The target was nuclear transport factor 2 from ray-finned fishes (Actinopterygii).

Target sequence: MAEKPIWEQIGSGFVQHYYHQFDTDRVKLADLYTDASCLTWEGEGFQGKNAIMTKLNSLPFQTIQHSITAQDHHPTPDNCVMSMVMGQLKADQDQVMGFQQVFLLKNLDNKWVCTNDMFRLALHNFGA

Starting minibinder sequence: NIKRARLIRQYKKALRNFKRAVKKLRDFKKSDKGKDPVKERWALLKIHMYALYLRRLARKIAQ

Modelled complex:
Amino acid sequence: MAEKPIWEQIGSGFVQHYYHQFDTDRVKLADLYTDASCLTWEGEGFQGKNAIMTKLNSLPFQTIQHSITAQDHHPTPDNCVMSMVMGQLKADQDQVMGFQQVFLLKNLDNKWVCTNDMFRLALHNFGA
Amino acid sequence: NIKRARLIRQYKKALRNFKRAVKKLRDFKKSDKGKDPVKERWALLKIHMYALYLRRLARKIAQ
Repeated sequence: MAEKPIWEQIGSGFVQHYYHQFDTDRVKLADLYTDASCLTWEGEGFQGKNAIMTKLNSLPFQTIQHSITAQDHHPTPDNCVMSMVMGQLKADQDQVMGFQQVFLLKNLDNKWVCTNDMFRLALHNFGA
Repeated sequence: NIKRARLIRQYKKALRNFKRAVKKLRDFKKSDKGKDPVKERWALLKIHMYALYLRRLARKIAQ
């Protein structure tokens, strides 16, 4: 029987939705962040939904596609879900780049949102 | 051998793309549009990625 733990279901569902939304209509990612959310993007910190969305919308590609290589999900003691993603992305016609990303997911008003987000290009790993 | 020839073709294509990315950054920095630090950071990350990719291909070709 292939019944998964609830945190794996929550995490994988969020991650699938996140990258689909990122790749099709990046502006709508705002619904997945809050005023308390923080992002570290390649070592630079951004605090709050507005700063996060300004950064993500400033990225200078016209098209992007993410593909997930691996993902892991853990429950936290305070009823959040920690999700780690390893994958590849292709921006415009550039060579595929690896990436890694960690999300902390919190349920607010029956909606899973991202309160912590850490993203890096996998510039040290070119095995995939 | 076929595998080595394929790697050399990949290397040559990646080298062209690397050179194009470097040229685009140089042209961008000469224009008034080169005052956008987000675009500059992204361009530098792409150049770094291509440099590492070329290094990996070169190591595979040398095997």

All structures and changes in binding described here were predicted computationally rather than observed in experiments.

## Round 1: L45H, M49H and Y53Q

On the binder's second helix, L45 lay against target W41, E42 and L121, M49 against target M97, L123 and F126, and Y53 against target Q95. With L45H, M49H and Y53Q, predicted binding was weaker than that of the starting sequence, which remained the working design. The variant could not be placed reliably. Polar histidines may have suited these largely nonpolar contacts poorly, although no edit was tested alone.

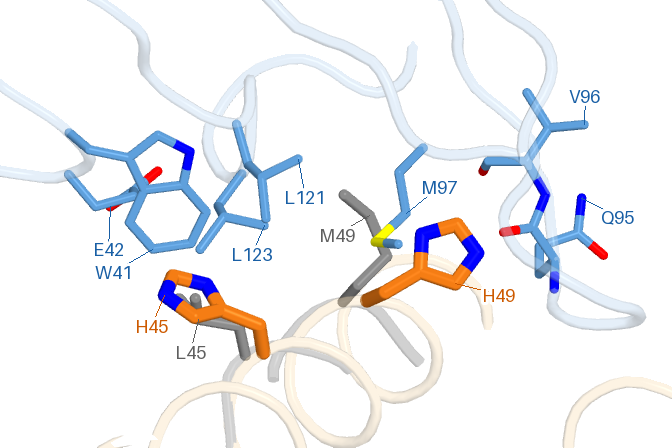
M49H and L45H, overlaid on the earlier pose near target W41, M97, L121 and L123, with old side chains gray, new ones orange and target residues blue. In every panel, a dashed line is a polar contact in that particular model; a bond that most other predictions lack is treated as absent in the text.

## Round 2: Y50R

Y50R replaced a second-helix tyrosine that rested on target Q95 and hydrogen-bonded to its backbone. The variant was predicted to bind less tightly than the working design and was dropped. No dependable pose emerged, but flexible, charged arginine was plausibly a poor substitute for the ring's flat packing surface.

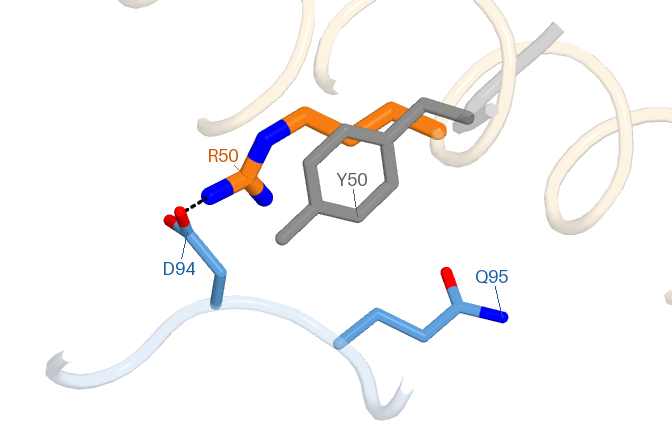
Y50R beside target D94 and Q95.

## Round 3: K3R

K3R exchanged one basic residue for another at a first-helix position with no persistent target contact. Predicted binding moved upward, and the edit was carried forward. The arginine made no lasting contact either, so the contacts did not explain the gain.

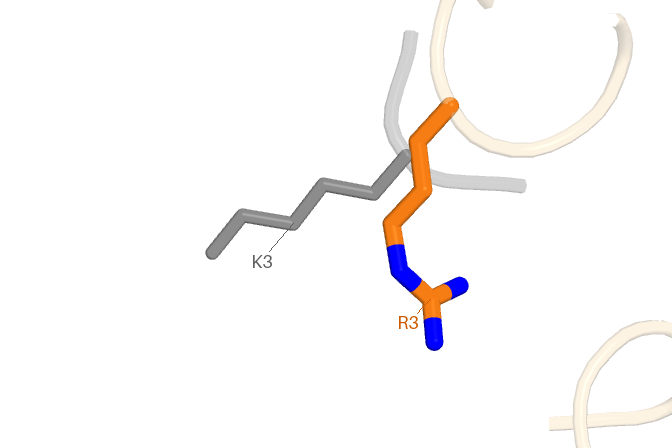
K3R, with no target residue near enough to be drawn.

## Round 4: L52M and R55V

The second helix was altered by L52M and R55V, where L52 had packed against target L123 and H124 and R55 had grazed target N125. The binder's modelled grip was greatly loosened, and neither edit was kept. Without a trustworthy pose the cause remained uncertain; the loss of leucine's shape and valine's low helix propensity were both possibilities.

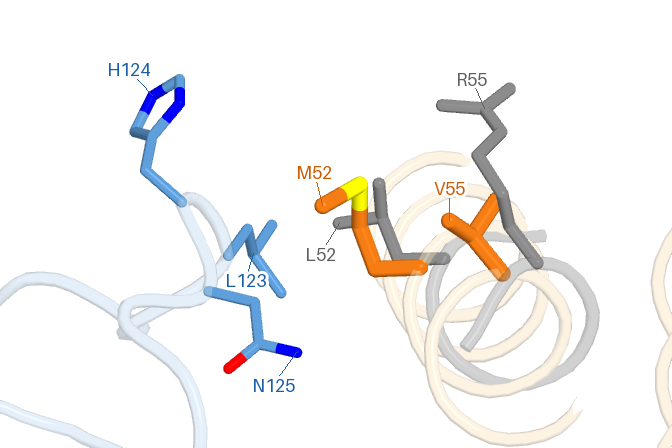
L52M and R55V near target L123, H124 and N125.

## Round 5: L45I and R55H

L45I changed the leucine lying on target W41, E42 and L121, and R55H the arginine at the fringe of target N125. Against the working design, predicted binding was judged far worse, and the pair was discarded. The complex could not be modelled with confidence. Isoleucine branches closer to the backbone than leucine and may have fitted badly, but this round also shared the loss of R55 with the previous one.

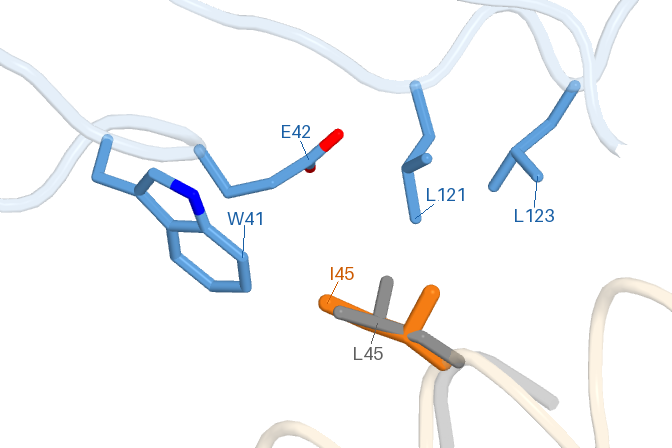
L45I among target W41, E42, L121 and L123.

## Round 6: R41E, M49Y and K60E

In the second helix, R41 hydrogen-bonded to the backbone of target E42, M49 touched target Q95 and M97, and K60 had no regular partner. When R41E, M49Y and K60E were assessed together, computed binding was stronger, and all three entered the working design.

The binder shifted on the target. Y49 packed against target M97 and L123 and hydrogen-bonded to the backbone of G98. E41 formed a salt bridge with target K55, though it sat near the like charge of target E44, and E60 stayed unengaged. Binder K13 and N17 now reached target Q95, while binder W42, L45 and K46 lost packing with target A91, L121 and D94, respectively. The new polar bonds may have outweighed those losses, but no single edit could be credited.

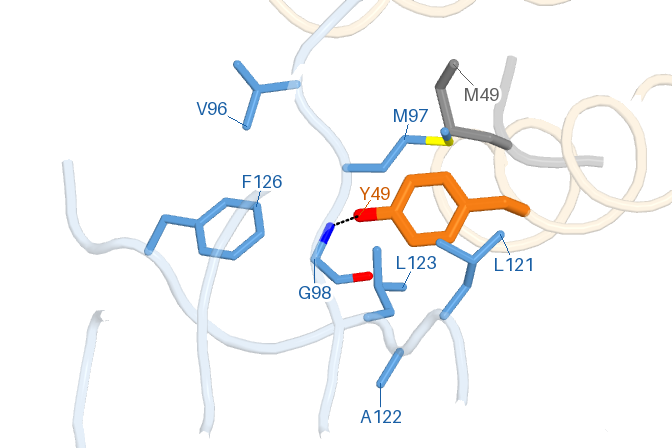
M49Y with target M97, G98, A122 and L123.

## Round 7: Y50F and R56Q

Y50F removed the hydroxyl from a ring now resting on target M97, and R56Q replaced a second-helix arginine lying against target L123. This variant was predicted to bind more tightly and became the working design. F50 contacted both target Q95 and M97, Q56 only brushed target L123, and the backbone of binder A14 gained a hydrogen bond to Q95. The ring seemed sufficient without its hydroxyl, though either edit could have supplied the gain.

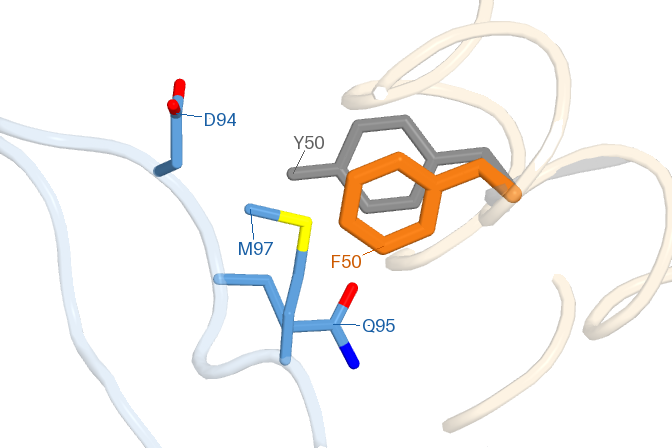
Y50F beside target D94, Q95 and M97.

## Round 8: K46W and Y49M

K46W replaced a second-helix lysine that formed a salt bridge with target D94 and leaned on M97. Y49M removed the tyrosine that touched target M97, A122 and L123 and bonded to G98. Predicted binding moved sharply downward, and the working design stood.

W46 packed against target L89, D94 and M97, and M49 against target M97 and L121 to L123, but both original polar bonds were gone. Binder K13, A14 and N17 also lost contacts with target Q95. Added nonpolar packing and a new salt bridge from binder K24 to D94 apparently could not compensate.

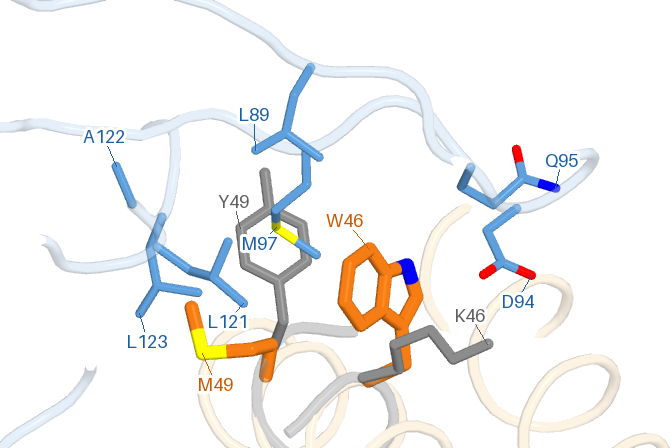
Y49M and K46W near target L89, D94, M97 and L123.

## Round 9: N17S and K30S

The first helix was altered by N17S and K30S. N17 had lain against target Q95, hydrogen-bonding to its side chain and backbone, whereas K30 had no stable contact. The predicted grip was tightened, and both edits were retained. S17 kept the backbone bond and packed against target D94, S30 remained free of the target, and binder A14 lost its bond to Q95. The smaller serine may have fitted better beside this target loop, although its effect was not isolated.

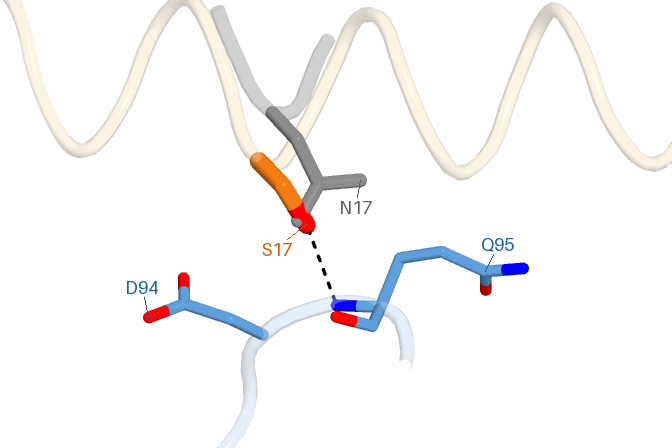
N17S next to target D94 and Q95.

## Round 10: K46F

K46F changed only the lysine that paired with target D94 and touched M97. Compared with the working design, modelled binding was judged far worse, so the lysine stayed. F46 lay against both residues but could not pair with the aspartate's charge. Binder S17 lost its bond to target Q95, and binder W42 traded target M97 for L59. Binder K24 again bridged to D94 without rescuing the result, suggesting that the positive charge mattered specifically at position 46.

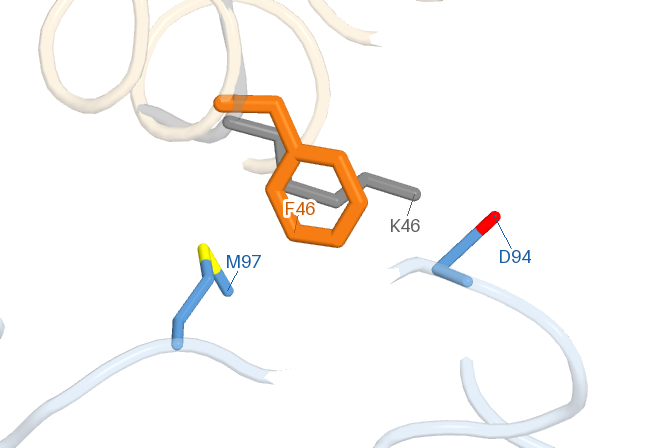
K46F with target D94 and M97.

## Round 11: Q10K

Q10K added a positive charge at a first-helix site with no consistent target contact. The variant's predicted binding was on par with that of the working design, and it was not adopted. K10 likewise found no steady partner, which probably accounted for the lack of effect.

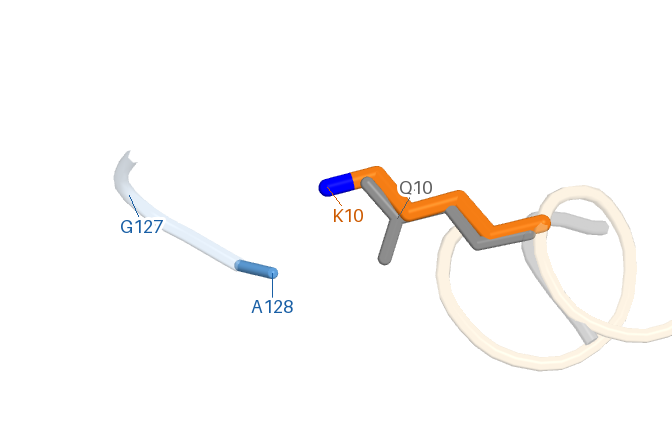
Q10K with target G127 and A128.

## Round 12: K39F, F50L and L52Y

Along the second helix, K39 rested on target P60, F50 on target Q95 and M97, and L52 only lightly on target L123. The variant carrying K39F, F50L and L52Y was predicted to bind less tightly and was set aside. F39 still met P60 and Y52 packed against L123, but L50 no longer reached M97. In the first helix, K13 left target Q95, S17 switched its bond from that residue's backbone to its side chain, and R20 lost a salt bridge with target D94. Removing the ring at position 50 was one plausible cause.

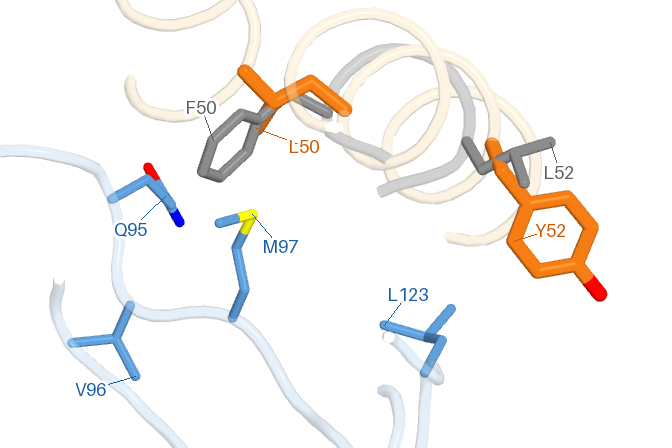
F50L and L52Y near target Q95, M97 and L123.

## Round 13: K13P, Y49F and F50L

K13P replaced a first-helix lysine lying on target Q95, Y49F removed the hydroxyl bonded to target G98, and F50L removed the ring touching target Q95 and M97. Computed binding fell steeply, and none of the edits was kept. P13 scarcely reached Q95, F49 held target M97 and L123 but lost A122 and G98, and L50 lost M97. The bonds from binder S17 and R20 to the target loop also disappeared. Each edit could have contributed, including proline through its tendency to disrupt helices.

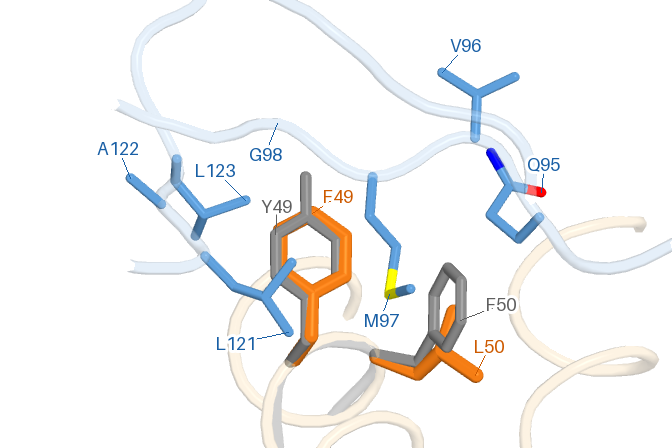
Y49F and F50L among target Q95, M97, G98 and L123.

## Round 14: K13L and Y53A

The binder was altered by K13L and Y53A, at residues touching target Q95 and L123, respectively. Its predicted grip stayed about as it was, and the working design was unchanged. L13 still met Q95, while A53 and binder L57 lay against target F126. Neither the charge at 13 nor the ring at 53 appeared essential, perhaps because other packing took their place.

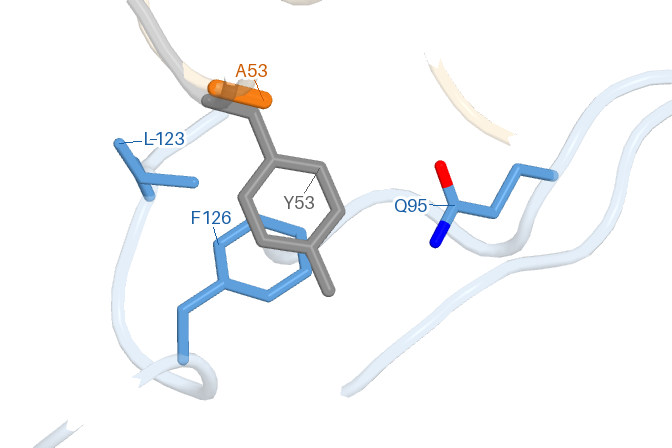
Y53A near target Q95, L123 and F126.

## Round 15: R3H and Q56E

R3H changed an arginine with no sustained target contact, and Q56E a glutamine that skimmed target L123 and N125. Predicted binding was judged roughly equivalent to that of the working design, and the edits were not taken up. Neither new residue engaged the target steadily, consistent with peripheral positions.

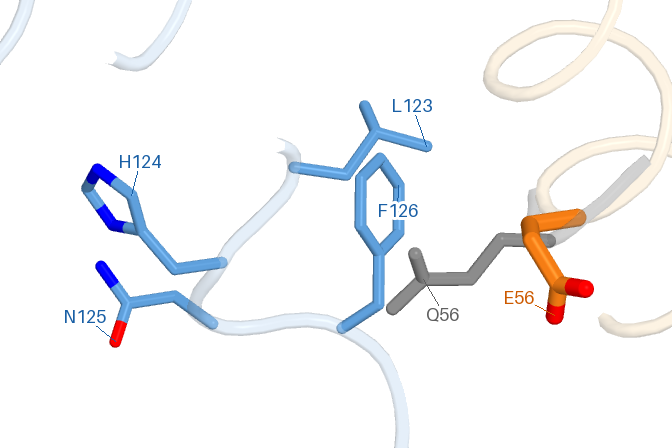
Q56E near target L123, H124, N125 and F126.

## Round 16: F50Y and Y53R

F50Y restored a hydroxyl to the ring on target Q95 and M97, while Y53R replaced the tyrosine on target L123. The pair's computed binding was comparable to that of the working design, which was retained. Y50 preserved its packing and hydrogen-bonded to the Q95 backbone, and R53 still touched L123. Unless the edits offset each other, the extra bond added little, possibly because it only replaced bonds to water.

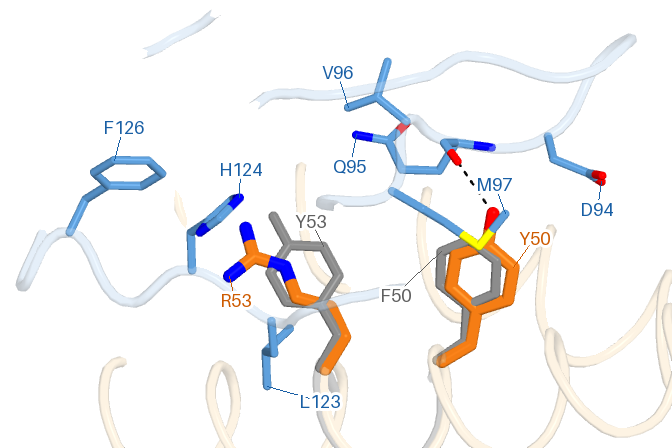
F50Y and Y53R with target Q95, M97, L123 and F126.

## Round 17: A14V and H48A

A14V enlarged a first-helix residue that just reached target Q95, and H48A trimmed a second-helix histidine that by then had no stable target contact. The variant was predicted to bind more tightly, and both edits were carried forward. V14 packed against Q95, binder Q10 gained a hydrogen bond to the same residue, and A48 stayed unengaged. A closer fit around Q95 was the likely reason, though H48A may have contributed.

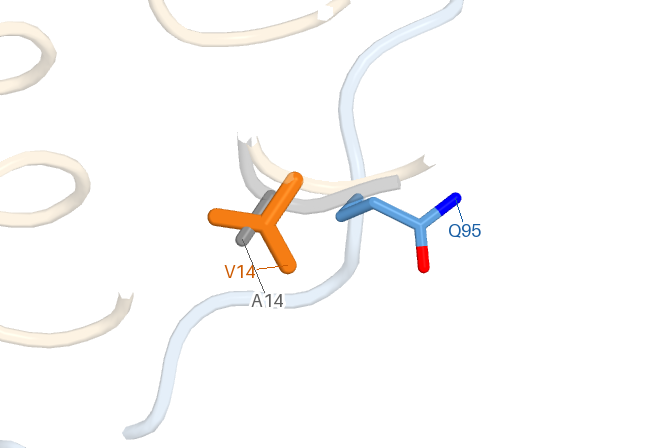
A14V beside target Q95.

## Round 18: V14L and E60D

V14L lengthened the side chain resting on target Q95, and E60D shortened one with no regular target partner. Predicted binding moved downward, and both edits were left out. L14 still touched Q95, but binder Q10 lost its bond there, and binder Y53 exchanged packing on target L123 for a hydrogen bond to the backbone of A122. Leucine may have been too bulky, or aspartate may have weakened the second helix.

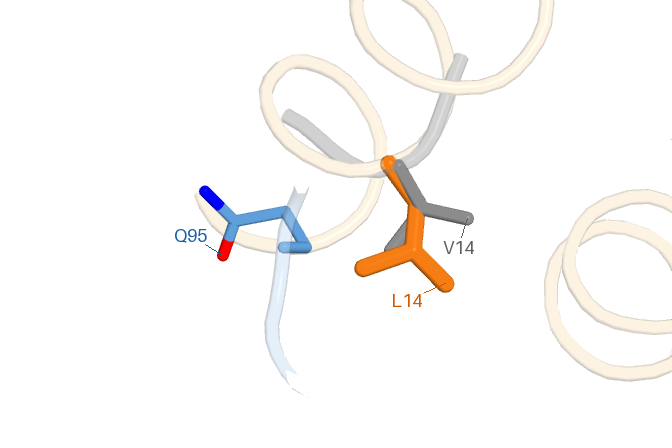
V14L beside target Q95.

## The final design and the target's preferences

The best design overall was the working design from round 17, which was predicted to bind far better than the start. It carried K3R, A14V, N17S, K30S, R41E, H48A, M49Y, Y50F, R56Q and K60E.

Final sequence: NIRRARLIRQYKKVLRSFKRAVKKLRDFKSSDKGKDPVKEEWALLKIAYFALYLRQLAREIAQ

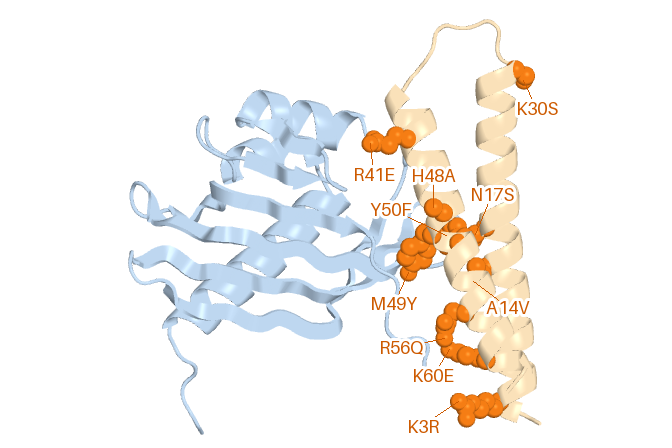
The whole final complex, with the target pale blue, the binder pale orange and side chains that differ from the start as orange spheres.

The predictions favored a binder that engaged the target from D94 to G98 using both helices. The clearest preference was for lysine at binder position 46, paired with target D94. Combined edits also pointed to tyrosine at 49, bonded to the backbone of target G98, and an aromatic ring at 50 against target Q95 and M97. On the first helix, the favored design placed a compact valine at 14 and a small serine at 17, which joined Q10 and K13 around target Q95, while R20 paired with target D94.

Binder V38, K39, W42 and L45 covered the neighbouring target surface around W41 and S58 to F61, and binder E41 paired with target K55, although their individual contributions were not established. Binder Y53, on target L123 and F126, appeared tolerant of change. R3 touched target A128 in the final model, a contact not evident when that edit was made.

The predictions disfavored aromatic residues at binder position 46. With less certainty, because the edits came in groups, they also disfavored replacing L45, L52, R55 or Y49, or placing proline at 13 or leucine at 14. Every variant lacking a ring at 50 was predicted to bind more weakly, and added nonpolar bulk did not make up for losing the salt bridge from position 46.